# Side-chain swaps in a minibinder for an ABC transporter ATP-binding protein

The target was an ABC transporter ATP-binding protein from Spirochaetales.

Target sequence: MADISIRVEGLSYTYPDGWKVLSDVSFELRTGTSVALVGANGCGKTTLLWLIAGLLEAEQGTVYIDEILLDRKNVRTLQKKLGLAFQHPDDQLFMTTVRQDVEFGPRNAGYEEDEISRRAEEAMKRTGCLHLSDRPPYRLSGGEKRMVSLATLLATDAEILLLDEPTNALDPRSRRNTINLLGELEHTRLIATHDLDMALDICDEVMVMHRGSIAARGPAQLILKDRPLLESVGLESPLSLVLP

Starting binder sequence: RKPIEFRFEAPLGPRGARFVFSIIIDVDGIPEEDLERLLEKLAEALEDGDDERVLRIAAAFFMFNNAVELRIRPAE

Every structure and binding outcome here came from computation, not from experiment.

## Arg56His

With Arg56His, predicted binding came out about equal to that of the template, the best design so far and at this point the starting binder. Arg56, in the binder's second helix, had formed a salt bridge with target Asp91 and touched His88. Histidine gave up both but packed against the target's Trp50, Phe86 and Asp91. Ring packing may have offset the lost charge pair. The swap was not kept.

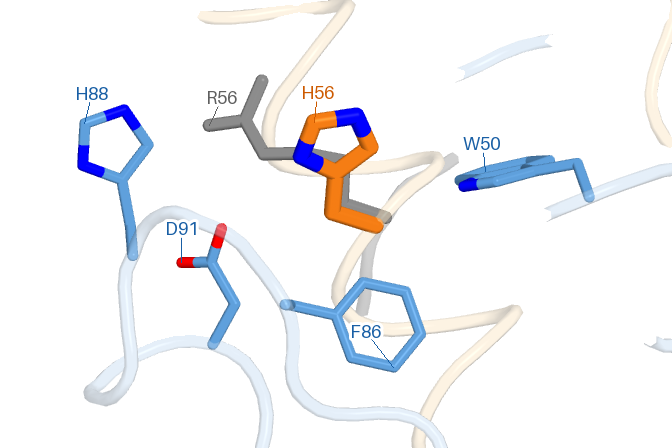
Arg56His beside target Trp50, Phe86, His88 and Asp91, with the old side chain gray, the new one orange and target residues blue. Only one of the repeated predictions is pictured each time, with dashes for its possible hydrogen bonds; the text goes by what most predictions agree on, which may be fewer bonds.

## Arg15Trp and Pro74Val

Once Arg15Trp and Pro74Val were introduced, the design became a weaker predicted binder. Trp15, in a loop, lay against target Trp19 as arginine had, and Val74, in the third strand, still met target Pro16. The losses came elsewhere: binder Pro14 left target Val21, binder Phe19 left Pro16, and binder Phe62 lost its backbone hydrogen bond to target Arg76. Neither swap could be blamed individually, and both were dropped.

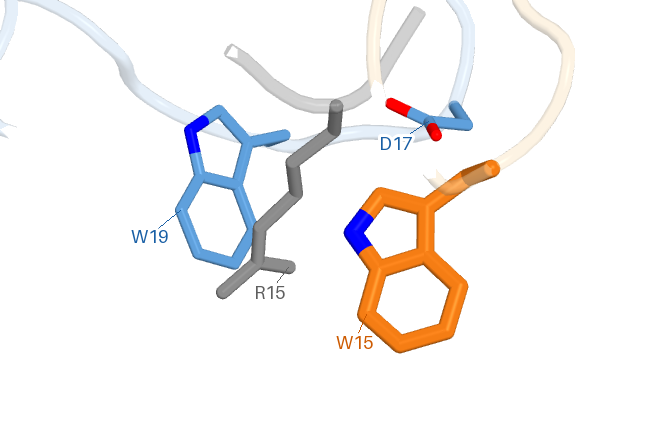
Arg15Trp near target Asp17 and Trp19, with the old binder laid onto the new pose.

## Asn66Pro

Asn66Pro was predicted to strengthen binding. In the loop after the second helix, Asn66 had hydrogen-bonded to target Arg76, whereas proline packed against target Asn108. Binder Phe64 exchanged contact with target Gly105 for Thr152, binder Asn65 lost its hydrogen bond to Asn108, and binder Ile72 left target Leu56. Proline restricts the backbone, so a stiffer loop may have outweighed the lost hydrogen bonds. This mutant became the template.

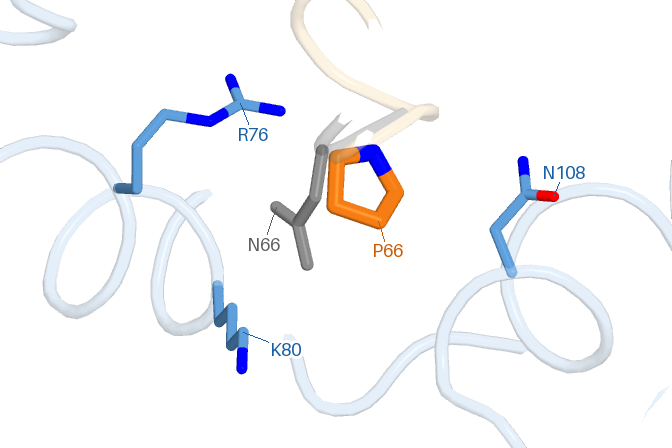
Asn66Pro with target Arg76, Lys80 and Asn108.

## Phe61Tyr and Phe62Trp

Phe61Tyr and Phe62Trp, both in the second helix, together disfavored binding in the model. Tyr61 stayed against target Phe94 and Phe104. Trp62 retained the target's Leu55 and Gln79 and reached Gly54 and Val75, but lost both the packing and the backbone hydrogen bond with Arg76. Binder Lys41, Arg53 and Met63 also lost some packing. The large indole may have fitted poorly, though the added hydroxyl at 61 could also have contributed. The template was unchanged.

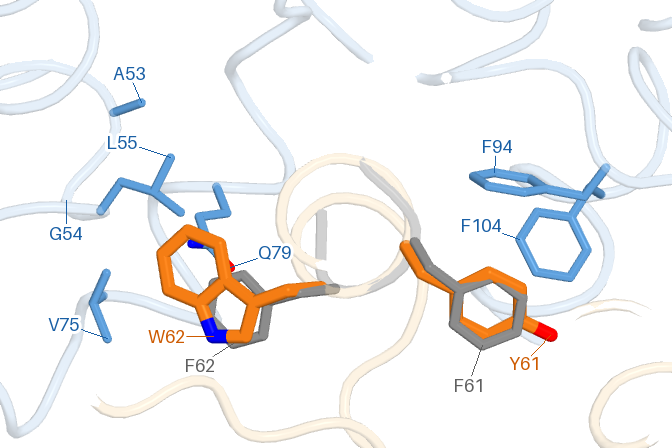
Phe61Tyr and Phe62Trp among target Ala53, Gly54, Leu55, Val75, Gln79, Phe94 and Phe104.

## Arg15Tyr

Set against the template, the Arg15Tyr mutant was computed to bind worse. Tyrosine still rested on target Trp19, and binder Met63 and Phe64 picked up target Ala53 and Gly105, respectively. As in the tryptophan mutant, however, binder Pro14 came away from target Val21. An aromatic ring at 15 may have unsettled this loop, and it also removed a positive charge near target Asp17. Arginine stayed.

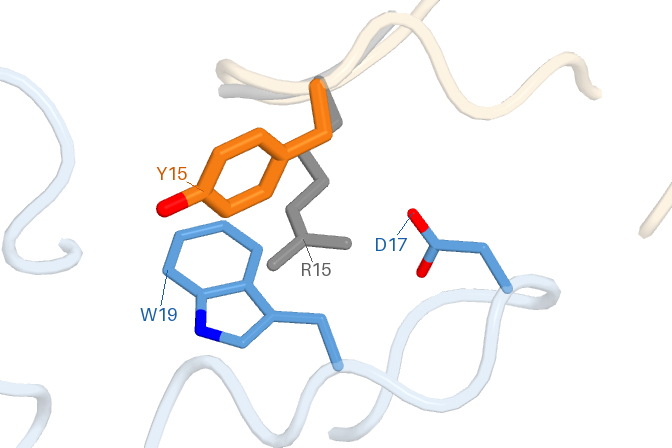
Arg15Tyr beside target Asp17 and Trp19.

## Phe19Tyr

Phe19Tyr appeared to leave predicted affinity where it was. The ring, on the binder's second strand, remained against target Tyr15 and Pro16, and tyrosine added a hydrogen bond to target Tyr13. Elsewhere, binder Glu69 paired with target Arg76. A new hydrogen bond often replaces one with water, which may explain the lack of a net gain. The swap was not adopted here.

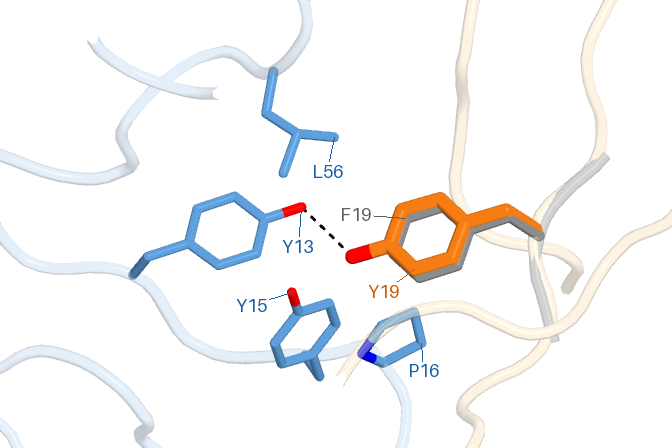
Phe19Tyr with target Tyr13, Tyr15, Pro16 and Leu56.

## Phe19Tyr and Phe62Tyr

With Phe19Tyr and Phe62Tyr together, predicted binding came out stronger than for the template. Tyr19 again bonded to target Tyr13. Tyr62 preserved phenylalanine's packing on target Leu55, Arg76 and Gln79 and the backbone bond to Arg76, while adding a hydrogen bond to Gln79. Binder Asp34 also gained a salt bridge with target Arg107.

Since Phe19Tyr alone had been neutral, the gain probably came from Tyr62, by itself or in combination. Unlike tryptophan, tyrosine offered a polar group without giving up the existing fit. Both swaps joined Pro66 in the template.

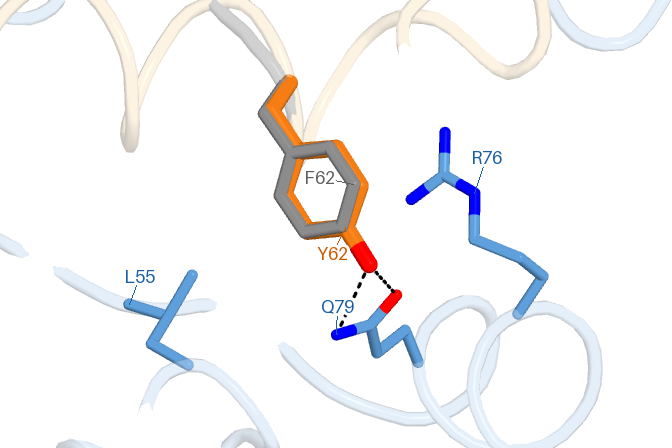
Phe62Tyr with target Leu55, Arg76 and Gln79.

## Pro14Asp

Once Pro14Asp was introduced, the design was expected to bind more weakly. This loop proline had packed on target Tyr15, Val21 and Gly42. Aspartate kept Gly42 and hydrogen-bonded to its backbone, but let go of Tyr15 and Val21. In this template, the polar bond apparently did not repay the lost nonpolar contact. Proline was retained.

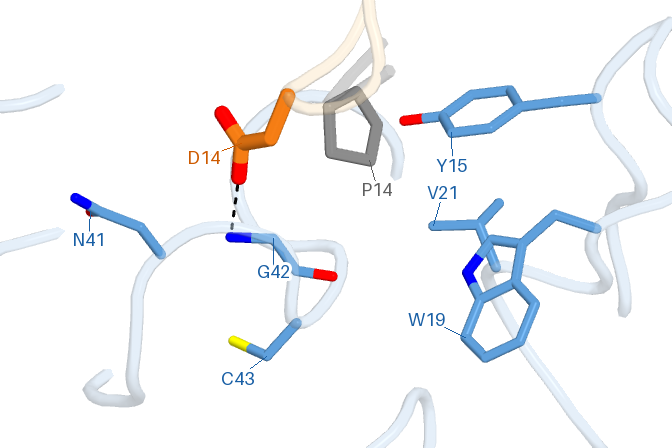
Pro14Asp among target Tyr15, Trp19, Val21, Asn41, Gly42 and Cys43.

## Arg37Ser and Ile57Thr

The prediction was that Arg37Ser and Ile57Thr together weakened binding. Arg37, in the first helix, had leaned on target Met95, while the short serine only grazed Phe94 and Met95. In the second helix, Thr57 met target Phe94 where isoleucine had met Asp91. Binder Arg53 also lost its salt bridges to target Asp90 and Asp91, a plausible source of the decline that could not be assigned to either swap. Neither was kept.

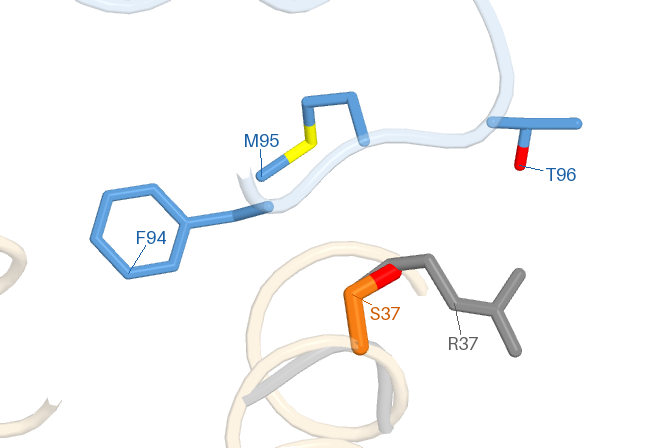
Arg37Ser near target Phe94, Met95 and Thr96.

## Arg53Lys

Arg53Lys, in the second helix, had a neutral influence on modelled binding. Arginine had formed salt bridges with both Asp90 and Asp91 of the target. Lysine kept the bridge to Asp90 and the packing on Asp91, while binder Leu12 slipped off target Trp50. A long, positive side chain seemed sufficient beside this acidic pair. The template kept arginine.

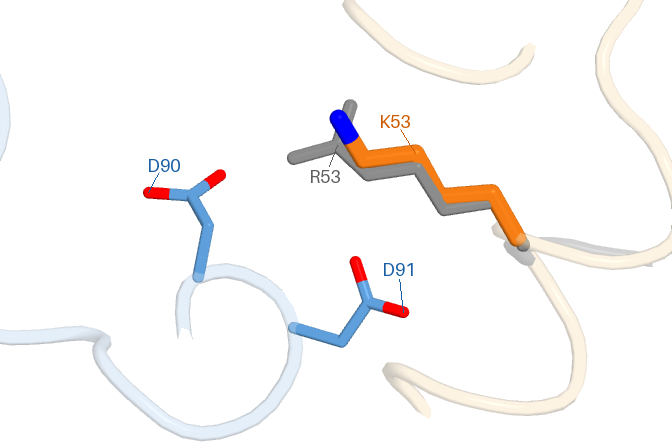
Arg53Lys facing target Asp90 and Asp91.

## Arg53Lys and Phe64Leu

Compared with the template, the mutant carrying Arg53Lys and Phe64Leu was computed to be equivalent. Lys53 behaved as before. At the end of the second helix, Leu64 held on to target Phe104 and the backbone hydrogen bond to Asn108, but no longer reached Thr152, Leu153 or Thr156. Binder Arg15 also lost a salt bridge that it made with target Asp17 in the template. The extra reach of phenylalanine thus seemed dispensable, but neither swap was carried forward.

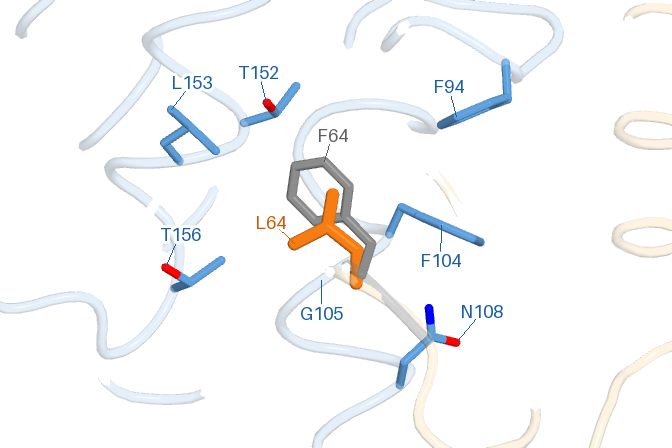
Phe64Leu among target Phe94, Phe104, Gly105, Asn108, Thr152, Leu153 and Thr156.

## Ala60Thr

Ala60Thr left predicted affinity far lower. Alanine, in the second helix, had nestled against target Phe86, Gln92 and Phe94. Threonine lost Phe86, and the neighboring binder Ala59 came away from target Trp50 and Phe86. New contacts elsewhere, including a hydrogen bond from binder Arg37 to target Thr96, did not compensate. The branched side chain was probably too large to let the helix sit closely, and the swap was discarded.

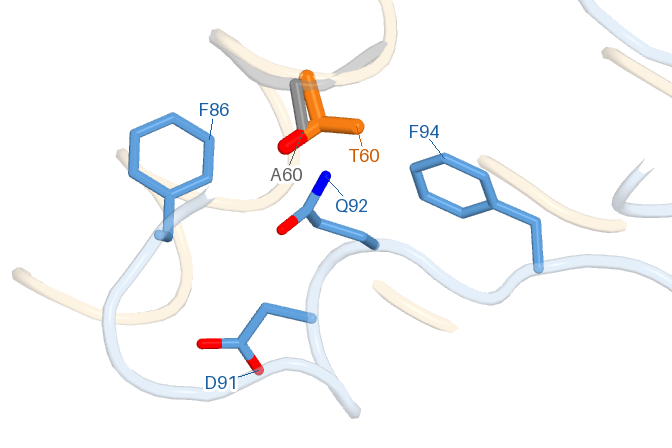
Ala60Thr with target Phe86, Asp91, Gln92 and Phe94.

## Arg53Val and Ala60Glu

With Arg53Val and Ala60Glu, predicted binding came out much weaker. Val53 could form no salt bridges and hardly reached target Asp91. Glu60 hydrogen-bonded to target Gln92 but lost Phe86 and Phe94. Binder Lys41 also lost its bonds to target Asp90, and binder Asp34 parted from Arg107. The pair removed positive charge and added negative charge near an acidic patch while enlarging position 60, so either swap could have done harm. The template stood.

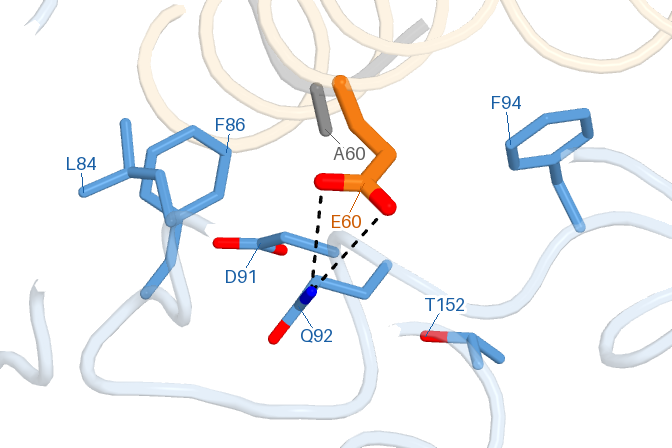
Ala60Glu among target Leu84, Phe86, Asp91, Gln92, Phe94 and Thr152.

## Arg37Ser

Once Arg37Ser was introduced alone, the design was predicted to be neither a tighter nor a weaker binder. Serine again only brushed target Phe94 and Met95, so arginine's packing on Met95 seemed to matter little. The earlier decline with Ile57Thr therefore pointed to the threonine or to the combination. Arg37 remained in the template.

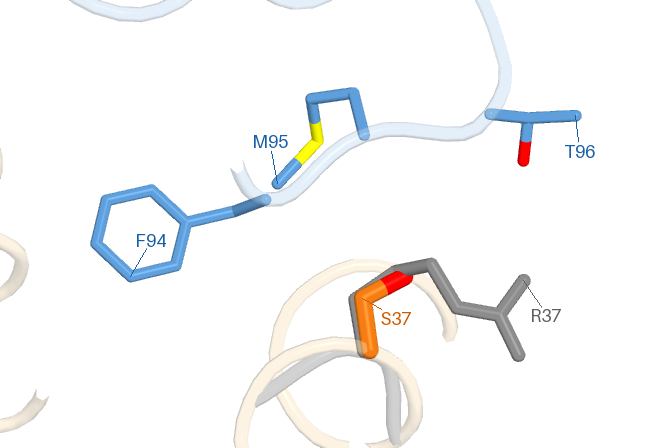
Arg37Ser alongside target Phe94, Met95 and Thr96.

## Ala60Lys

Ala60Lys was predicted to weaken binding greatly. Lysine formed a salt bridge with target Asp101, hydrogen-bonded to the backbone of Gln92 and packed on Gln92, Phe94 and Phe104. Yet it lost Phe86, as threonine and glutamate had, and binder Lys41 and Asp34 lost their links to target Asp90 and Arg107, respectively. Neutral, negative and positive replacements had now all fared badly at 60, which suggested a limit on size whatever the charge. Alanine stayed.

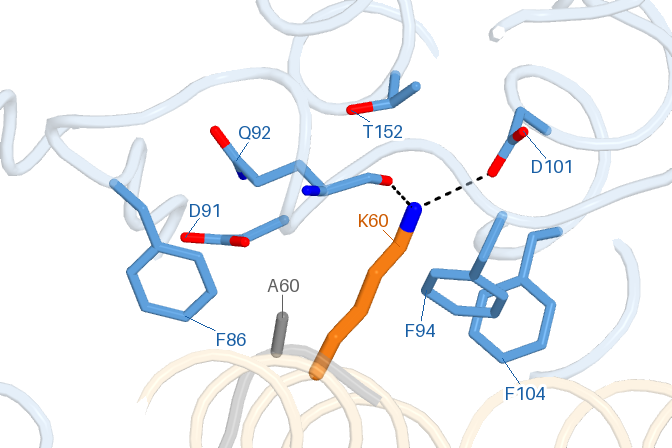
Ala60Lys among target Phe86, Asp91, Gln92, Phe94, Asp101, Phe104 and Thr152.

## Ile57His and Pro66His

Ile57His and Pro66His together disfavored modelled binding. His57 kept the packing on target Asp91 and added a hydrogen bond to its backbone. His66 lay against target Arg76 and Lys80 instead of Asn108, and binder Asn65 regained its hydrogen bond to Asn108. Meanwhile, binder Lys41 lost its bonds to target Asp90, and binder Asp34 its bridge to Arg107. Removing the proline may have undone its earlier benefit, though the swaps were not separated. Both were dropped.

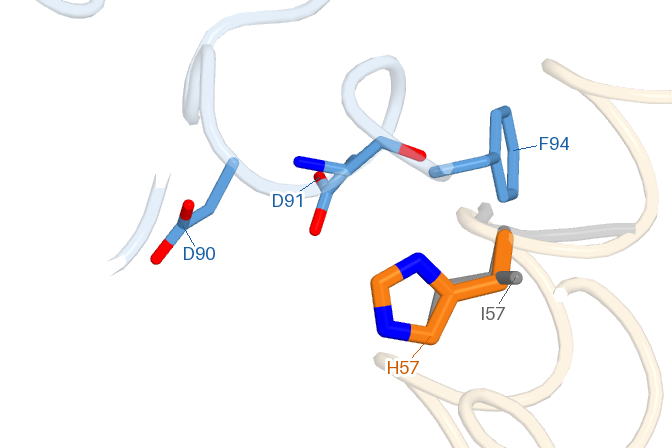
Ile57His with target Asp90, Asp91 and Phe94.

## Glu33Gln

Relative to the template, the Glu33Gln mutant was computed to bind about equally well. Glu33, in the first helix, had only skimmed target Thr96, and glutamine made no lasting contact. Binder Leu12 left target Trp50 without evident cost. The charge at this peripheral position seemed unimportant, and the swap was not kept.

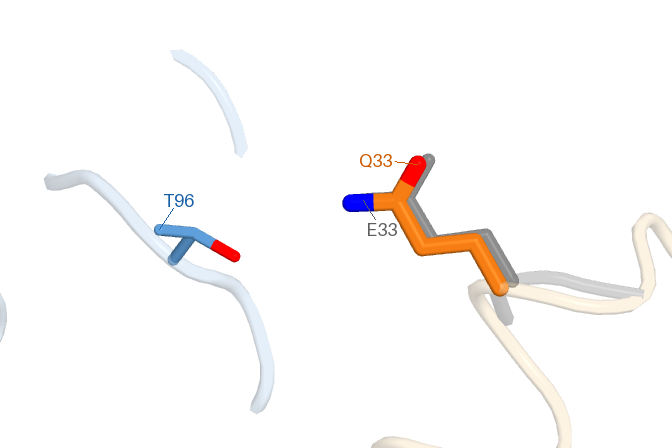
Glu33Gln near target Thr96.

## Pro14Asp and Ile57Thr

Pro14Asp and Ile57Thr together seemed to leave predicted affinity where it was. Asp14 again traded target Tyr15 and Val21 for a bond to the Gly42 backbone, this time also touching Asn41. Thr57 again moved from target Asp91 to Phe94, but binder Arg53 kept its salt bridges. Binder Tyr19 gained a hydrogen bond to target Asp17, while binder Arg15 lost its bridge to that residue and binder Ala17 left target Tyr15 and Pro16.

Each swap had appeared earlier in a mutant predicted to be weaker, and the contacts did not clearly explain why this pair broke even. The template was unchanged.

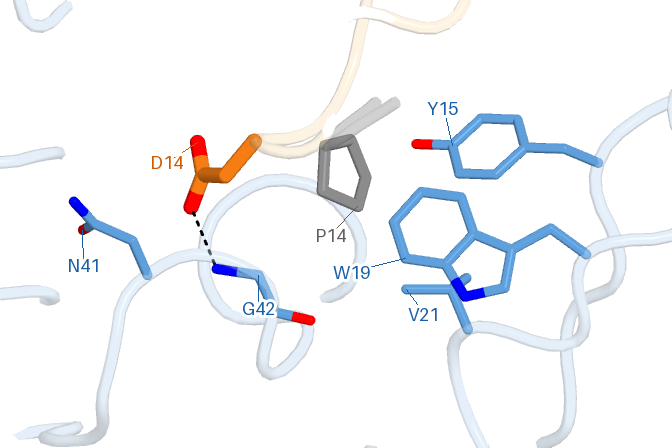
Pro14Asp with target Tyr15, Trp19, Val21, Asn41 and Gly42.

## What the predictions favored for this target

The best design carried Phe19Tyr, Phe62Tyr and Asn66Pro. It was predicted to bind better than the starting binder, with a confidently modelled interface.

Final binder sequence: RKPIEFRFEAPLGPRGARYVFSIIIDVDGIPEEDLERLLEKLAEALEDGDDERVLRIAAAFYMFNPAVELRIRPAE

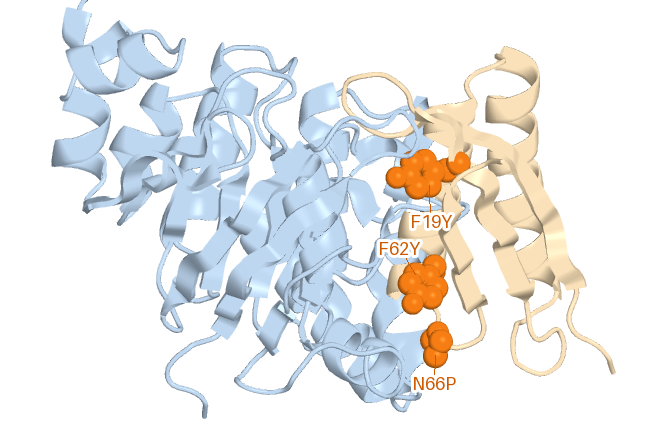
The whole final complex, with the target pale blue, the binder pale orange and the side chains that differ from the start shown as orange spheres.

The binder's second helix carried much of the modelled interface. The clearest preference was for a small side chain, alanine, at binder position 60, against target Phe86, Gln92 and Phe94. Around it, binder Leu55, Ala59, Phe61 and Met63 supplied nonpolar contacts, though their individual importance was not established. The predictions favored tyrosine at 62, where it could both pack and hydrogen-bond to target Gln79, and proline at 66. Position 64 accepted either phenylalanine or leucine against target Phe104.

The target's Asp90 and Asp91 appeared to suit positive partners: lysine at binder position 41 and arginine or lysine at 53. Several mutants predicted to be weaker had lost these pairings, whereas the salt bridge from binder position 56 was replaceable. Along the target's Tyr13 to Val21 stretch, the predictions favored binder Arg15, supported Pro14 less firmly, and accepted phenylalanine or tyrosine at 19. Binder positions 33 and 37 tolerated the single swaps tried.

The predictions argued most strongly against enlarging position 60, and also against aromatic rings at 15 and, less certainly, tryptophan at 62. Added hydrogen bonds and salt bridges were no guarantee of better predicted binding, especially when they came at the expense of close packing.